# Fitting a nanobody to a GlpG-like protein

A leucine on one of the target's helices touches every CDR loop of the starting nanobody. The target is a GlpG-like protein from unclassified Caudoviricetes. Nothing here is measured: all structures and effects on binding are computed predictions.

Target sequence: MLRANHATIAALFLIYVLPLDPLGFASGPSYPFWTRLSYMFFHVNIWHLIGNSYALKVMRIGKREIARSYIMAVLASFFSTSPVIGASAMIFATWGERLASAKWKDRAIWASSLVLSYVIPGISWEIHLASSLIGFCWIKLYNLYHDYRLVSRGE

Starting nanobody: QVQLVESGGGLVQAGGSLRLSCAASGRTSSILLMGWFRQAPGKEREFVAAISWKGGHTYYADSVKGRFTISRDNAKNTVYLQMNSLKPEDTAVYYCAARTFFLGNDVNGGFDYWGQGTQVTVSS

The two are predicted to dock like this:
Amino acid sequence: MLRANHATIAALFLIYVLPLDPLGFASGPSYPFWTRLSYMFFHVNIWHLIGNSYALKVMRIGKREIARSYIMAVLASFFSTSPVIGASAMIFATWGERLASAKWKDRAIWASSLVLSYVIPGISWEIHLASSLIGFCWIKLYNLYHDYRLVSRGE
Amino acid sequence: QVQLVESGGGLVQAGGSLRLSCAASGRTSSILLMGWFRQAPGKEREFVAAISWKGGHTYYADSVKGRFTISRDNAKNTVYLQMNSLKPEDTAVYYCAARTFFLGNDVNGGFDYWGQGTQVTVSS
Repeated sequence: MLRANHATIAALFLIYVLPLDPLGFASGPSYPFWTRLSYMFFHVNIWHLIGNSYALKVMRIGKREIARSYIMAVLASFFSTSPVIGASAMIFATWGERLASAKWKDRAIWASSLVLSYVIPGISWEIHLASSLIGFCWIKLYNLYHDYRLVSRGE
Repeated sequence: QVQLVESGGGLVQAGGSLRLSCAASGRTSSILLMGWFRQAPGKEREFVAAISWKGGHTYYADSVKGRFTISRDNAKNTVYLQMNSLKPEDTAVYYCAARTFFLGNDVNGGFDYWGQGTQVTVSS
């Protein structure tokens, strides 16, 4: 059985070799709602796919994180002003979720990645920021609820 | 190594129509997207429309959707922008652009080849 991140990477490569124009699956304003459910699985060229696949591998994204990041990427698509494509929204959602317990070095790398998204033409800073904030807000709310339960039970 | 030549700009009354053309030459087999941007005086260049070369999928800015139509003729390596129901706020220099490199995830950004522009003026 493949690990969840390896299974996800394999699925992305299988989709990539289909005889489809990936640009027809981009999602954004004025696009059909169904594209918001699928855009994260399509990549325009092999370098786009390899970059996202590498991130999925080194982050060791697990099954539950993949499921959450998918939902977060759907939500994040509503914050982009231009059409977006590819798995990076899921990657940034997981990264944002992990920021709450991250070391300073990892927070600095995340901040640098957002700056690069803003300054490099063709990279959507909007979806990277939105997905990161959704992930971060999710884990903060989860931790508050968990802390509330512990305090309530301890009294 | 892609060259883009625009044509078809001019002066038109509000409510009128114009058709812009952009002929591509050079290494046109590397083109992934072609599109149009515009820049009004004192404003930033803004995206107008784009078409994917392989699948013919079209993308439009909200401000022009329903009024402008982008199309292509692959045999001539040419894209067209049909502009109908023109408004004074459509007045701008219109630039043809091509994207041959796709480093990111934003479809409307990262265009790497540009034409010199053609003036479109819409009088009230």

Numbering runs sequentially along each chain, without an antibody scheme. Every swap is made in the nanobody, and each variant is compared with the reference, the best design so far.

## Variant 1

Problem: Binder Leu33 touches target Leu23, and binder Tyr59 meets target Leu23, Tyr31 and Pro83. In CDR3, Asn105 hydrogen-bonds to target Ile85, Ser88, Gly122, Ser124 and His128. What does L33I+Y59L+N105W do?

Solution: It is computed to be strongly unfavorable, and no reliable binding position emerges. Tryptophan may overfill a polar site, but the swaps cannot be judged separately.

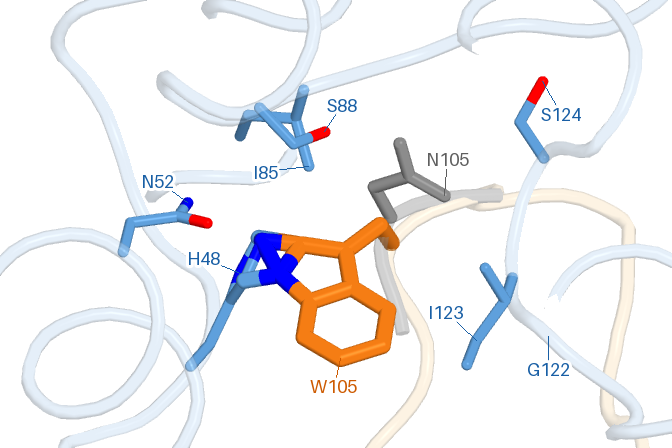
N105W is shown with the old side chain gray, the new one orange, and target residues, including Ser88 and Ser124, blue. Dashes in these pictures mark polar contacts in a single prediction; the discussion ignores those that don't recur across predictions.

## Variant 2

Problem: Leu32 in CDR1 rests on target Val44. Tyr59 in CDR2 lies against target Leu23, Tyr31 and Pro83, hydrogen-bonding to the Leu23 backbone. How does L32Y+Y59F fare?

Solution: Predicted affinity is higher, and this becomes the reference. Tyr32 still meets Val44, while Phe59 loses the hydrogen bond, keeps the packing and adds target Ala26. That bond appears dispensable, though either swap could supply the gain.

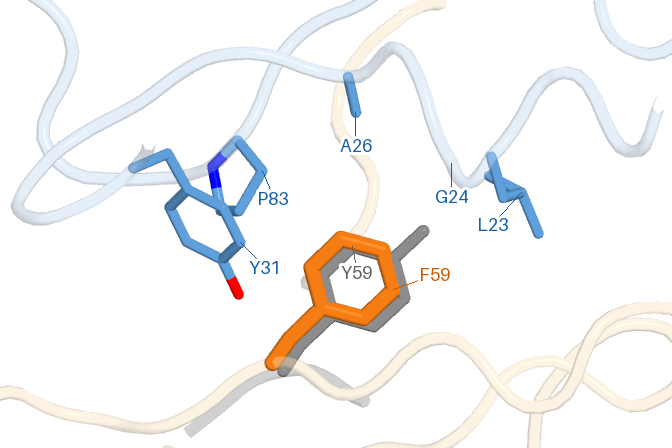
Y59F is shown with target Leu23, Ala26, Tyr31 and Pro83.

## Variant 3

Problem: Binder Asn105 pairs its backbone with target Ile85 and Gly122, and also hydrogen-bonds to target Ser88, Ser124 and His128. What follows from N105Y?

Solution: It is predicted to diminish binding sharply. Tyrosine keeps the backbone pairing and presses against target His48, Ser88 and Ile123, but loses the other hydrogen bonds. Packing seems a poor substitute for them.

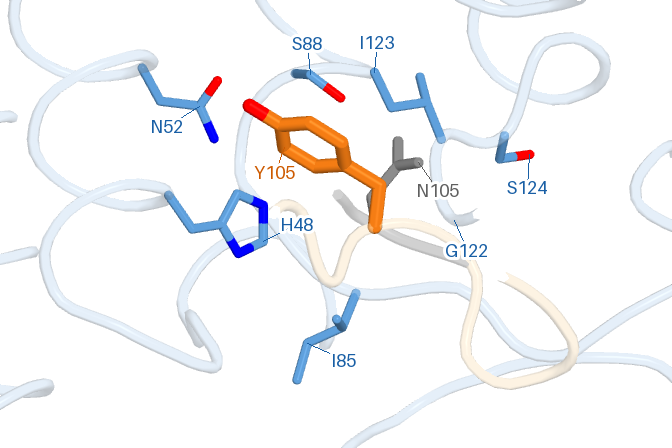
N105Y appears among target His48, Ser88 and Ile123.

## Variant 4

Problem: Gly110 in CDR3 only grazes target Pro121 and Gly122. What is the effect of G110Y?

Solution: The variant is superior by the score and becomes the reference. Tyr110 lies against Pro121, although binder Asn108 loses touch with target Ser82. Aromatic rings pack well on proline, which probably explains the gain.

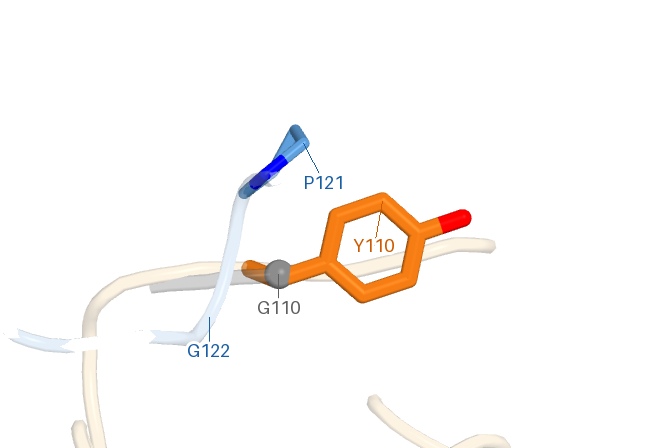
G110Y is drawn beside target Pro121 and Gly122.

## Variant 5

Problem: Phe102 in CDR3 touches target Leu23 and Val44, and its backbone hydrogen-bonds to target Asn45. Binder Tyr110 covers target Pro121. How does F102Y+Y110F compare?

Solution: Predicted affinity is much lower. Both rings keep their partners, and binder Val107 adds target Ile85, so the contacts do not explain the drop.

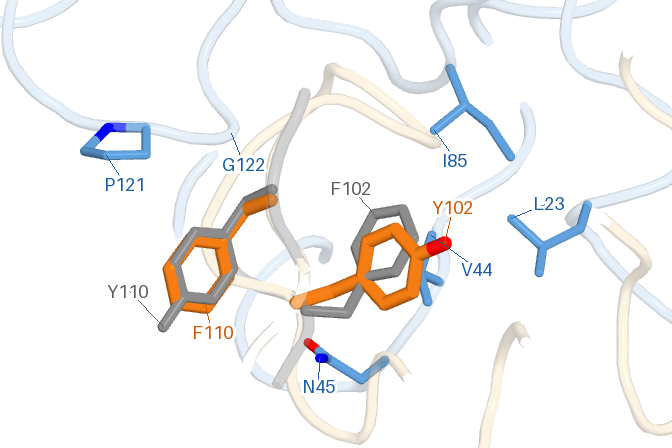
F102Y+Y110F is shown with target Leu23, Val44, Asn45 and Pro121.

## Variant 6

Problem: Ser52 in CDR2 hydrogen-bonds to target Asp21 and touches target Leu23. Arg99 in CDR3 brushes target Gly122. What happens with S52H+R99G?

Solution: The pair is far inferior by the score, and the nanobody cannot be placed with confidence. Histidine may crowd Asp21, or glycine may loosen CDR3.

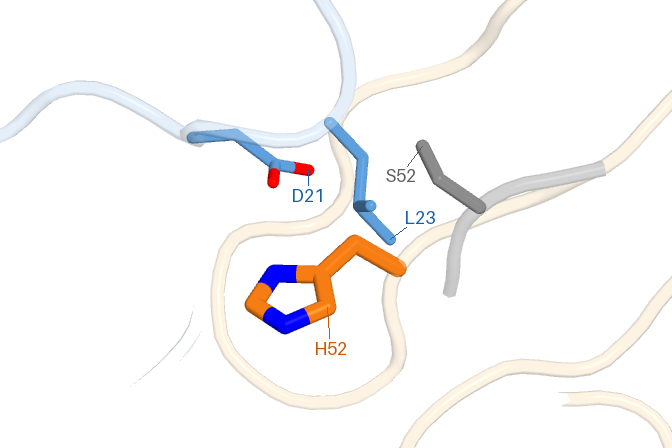
S52H appears with target Asp21 and Leu23.

## Variant 7

Problem: Binder Thr58 skims target Tyr31, and binder Gly104 skims target His48, Gly122 and Ile123. Asp106 in CDR3 hydrogen-bonds to target Ser82 and Gly122, lying along Gly122 to Ser124. What does T58L+G104R+D106E do?

Solution: It is predicted to diminish binding greatly, leaving no dependable model of the complex. Longer side chains at 104 or 106 might disrupt the loop's close fit.

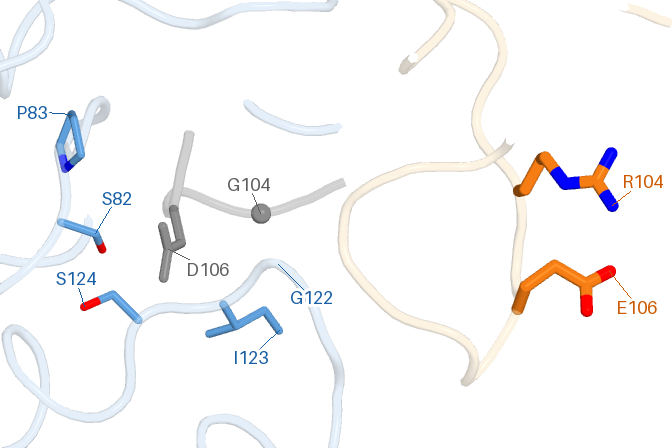
D106E+G104R is laid onto the earlier design's pose, near target Ser82, Gly122 and Ser124.

## Variant 8

Problem: The side chain of binder Asn105 hydrogen-bonds to target Ser88, His128 and the Ser124 backbone. How does N105S fare?

Solution: The swap is computed to be unfavorable. Serine retains the backbone pairing and the Ser124 bond but loses Ser88 and His128, probably because it is too short. A new hydrogen bond from binder Tyr32 to target Asn45 apparently does not compensate.

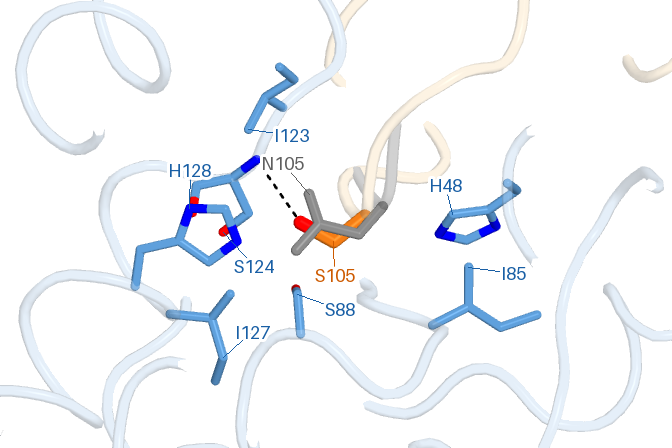
N105S is drawn among target Ser88, Ser124 and His128.

## Variant 9

Problem: Binder Tyr32 leans on target Val44. What follows from Y32F?

Solution: Predicted affinity is lower. Phe32 leaves Val44 and makes only glancing contact with target Leu23, suggesting that the hydroxyl helps position the ring.

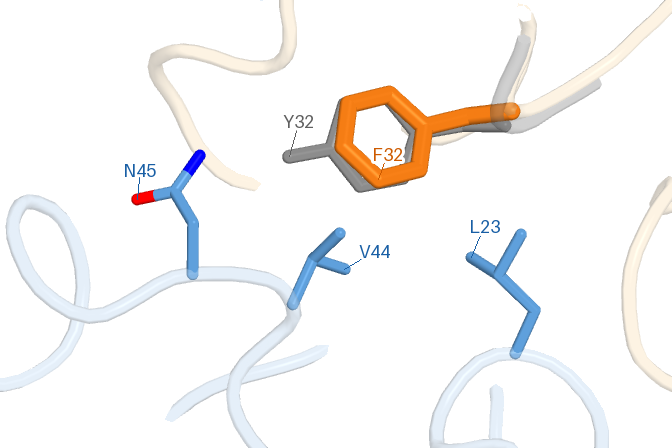
Y32F is shown near target Leu23, Val44 and Asn45.

## Variant 10

Problem: Binder Ser52 touches target Leu23, and both it and the backbone of binder Gly55 hydrogen-bond to target Asp21. How does S52A+G55S compare?

Solution: By the score, it is inferior. Ala52 keeps Leu23 but loses its hydrogen bond. Ser55 adds one to Asp21, yet binder Lys54 and His57 lose contact with that residue. The original loop may cradle the aspartate better.

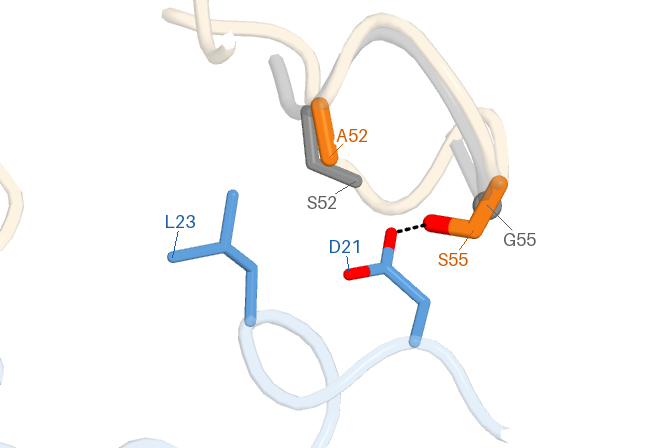
S52A+G55S appears beside target Asp21 and Leu23.

## Variant 11

Problem: Binder Phe59 sits against target Leu23, Ala26, Tyr31 and Pro83, and Asn108 in CDR3 also touches Pro83. What happens with F59I+N108Y?

Solution: The pair is predicted to diminish binding. Tyr108 stays on Pro83, but Ile59 reaches only target Ser30 and Tyr31. Losing the ring's nonpolar packing at 59 is a plausible cause.

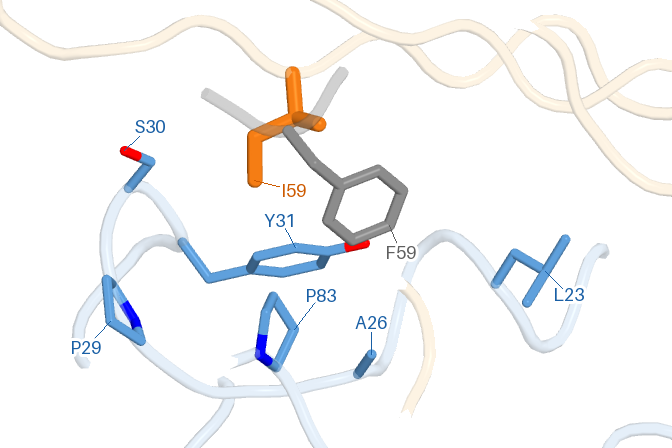
F59I is drawn with target Leu23, Ser30, Tyr31 and Pro83.

## Variant 12

Problem: Binder Tyr32 contacts target Val44, while binder Arg99 scarcely reaches target Gly122. What does Y32W+R99Y do?

Solution: It is computed to be highly unfavorable, with no trustworthy bound arrangement. Tryptophan may be too bulky, or Arg99 may support the shape of CDR3.

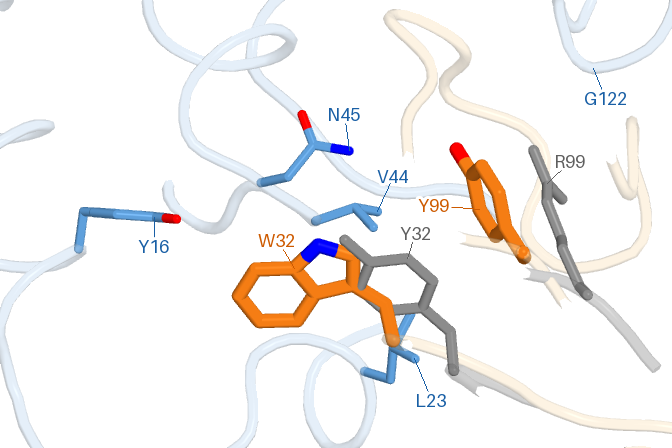
Y32W+R99Y is shown with target Leu23, Val44 and Gly122.

## Variant 13

Problem: Binder Ser52 engages target Asp21 and Leu23. In CDR3, Gly109 lightly touches target Pro121 and Gly122, and Tyr110 rests on Pro121. How does S52F+G109T+Y110N fare?

Solution: Predicted affinity is far lower, and the binding position is uncertain. Crowding at 52 and losing the ring at 110 could both contribute.

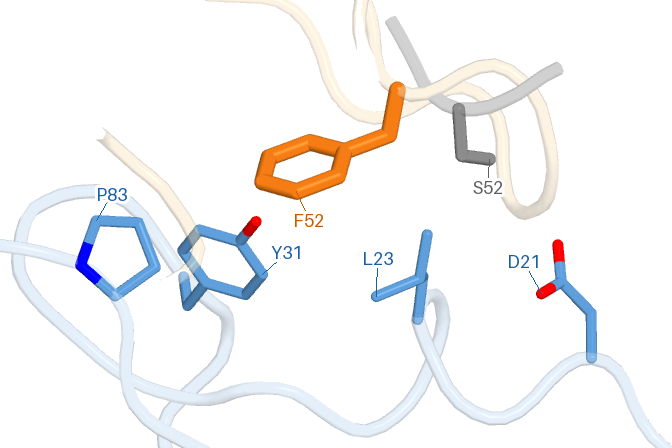
S52F appears near target Asp21, Leu23, Tyr31 and Pro83.

## Variant 14

Problem: In CDR3, Leu103 grazes target Trp47 and Pro121 to Ile123, Asn105 bonds to a polar site including target Ser88 and His128, and Asn108 touches target Pro83. What follows from L103F+N105D+N108L?

Solution: The combination is predicted to boost binding and becomes the reference. Phe103 settles on target Ile120 and Ile123, Asp105 preserves the asparagine's hydrogen bonds, and Leu108 stays on Pro83. Binder Leu33 and Val107 gain contact with target Leu23 and Ile85, respectively. More nonpolar packing around an intact polar network may be responsible, but no single swap can be credited.

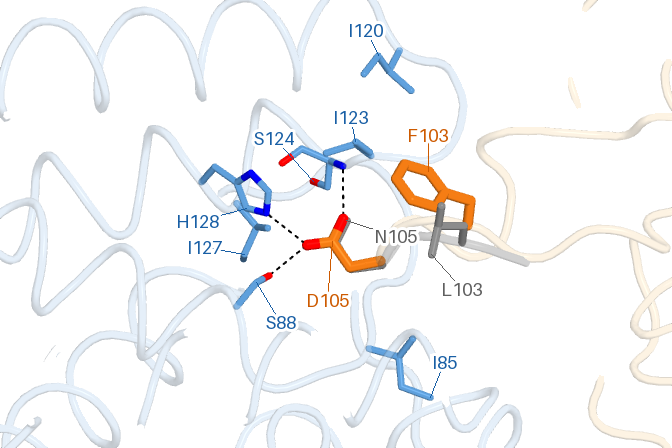
N105D+L103F is drawn with target Ser88, Ile120, Ile123 and His128.

## Variant 15

Problem: Binder Phe59 meets target Leu23, Tyr31 and Pro83. In CDR3, Phe103 covers target Ile120 and Ile123, and Leu108 touches Pro83. How does F59V+F103A+L108H compare?

Solution: It is inferior by the score. Val59 reaches only target Ser30 and Tyr31, and Ala103 has no lasting contact. The lost packing probably outweighs a new hydrogen bond from His108 to Tyr31.

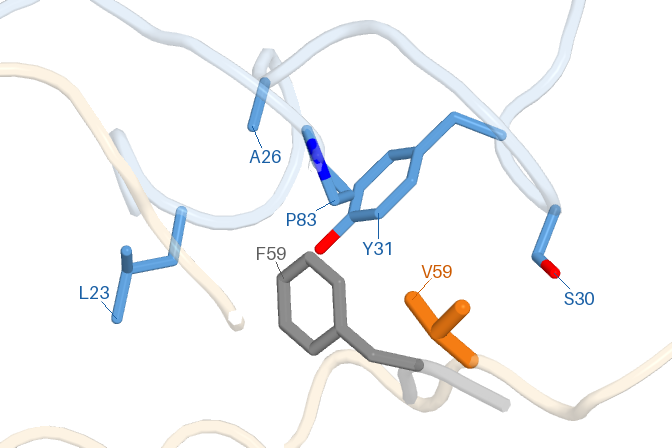
F59V is shown with target Leu23, Ser30, Tyr31 and Pro83.

## Variant 16

Problem: Binder Asp106 hydrogen-bonds to target Ser82, pairs backbones with target Gly122, and touches target Ile123 and Ser124. What does D106V do?

Solution: This swap alone is computed to be very unfavorable, and no convincing complex forms. Valine's branched, nonpolar side chain cannot bond to Ser82 and may also disturb the backbone pairing.

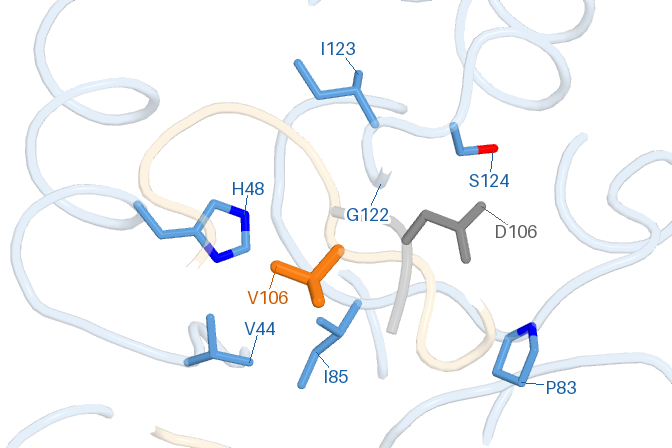
D106V appears with target Pro83, Gly122, Ile123 and Ser124.

## What this target wants

The best design is variant 14, carrying L32Y+Y59F+L103F+N105D+N108L+G110Y. Its predicted affinity is far higher than the starting nanobody's, and its interface is modelled with confidence.

Final sequence: QVQLVESGGGLVQAGGSLRLSCAASGRTSSIYLMGWFRQAPGKEREFVAAISWKGGHTFYADSVKGRFTISRDNAKNTVYLQMNSLKPEDTAVYYCAARTFFFGDDVLGYFDYWGQGTQVTVSS

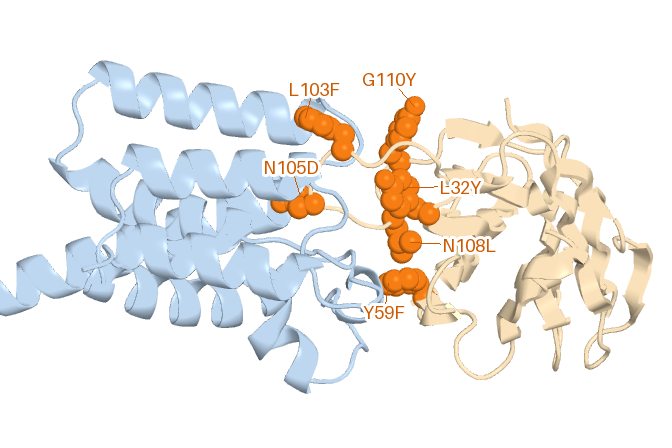
The final complex shows the target in pale blue and the binder in pale orange, with side chains that differ from the start as orange spheres.

The predictions favor a CDR3 whose backbone pairs with target Pro83, Ile85 and Gly122. At its center, they prefer Asp or Asn at binder position 105 to reach target Ser88 and His128, and Asp at 106 for target Ser82.

Around that polar core, they favor rings on nonpolar patches: binder Tyr32 and Phe102 on target Val44, Phe59 on target Leu23, Tyr31 and Pro83, Phe103 on target Ile120 and Ile123, and Tyr110 on target Pro121. The binder's small Ser52 suits target Asp21. The evidence for positions 52, 59, 102 and 103 comes only from combined swaps.

The clearest things to avoid are a bulky or shortened side chain at binder 105, valine at 106 and phenylalanine at 32. Less certainly, the predictions disfavor bulk at 52, an aliphatic residue at 59 and replacing Arg99.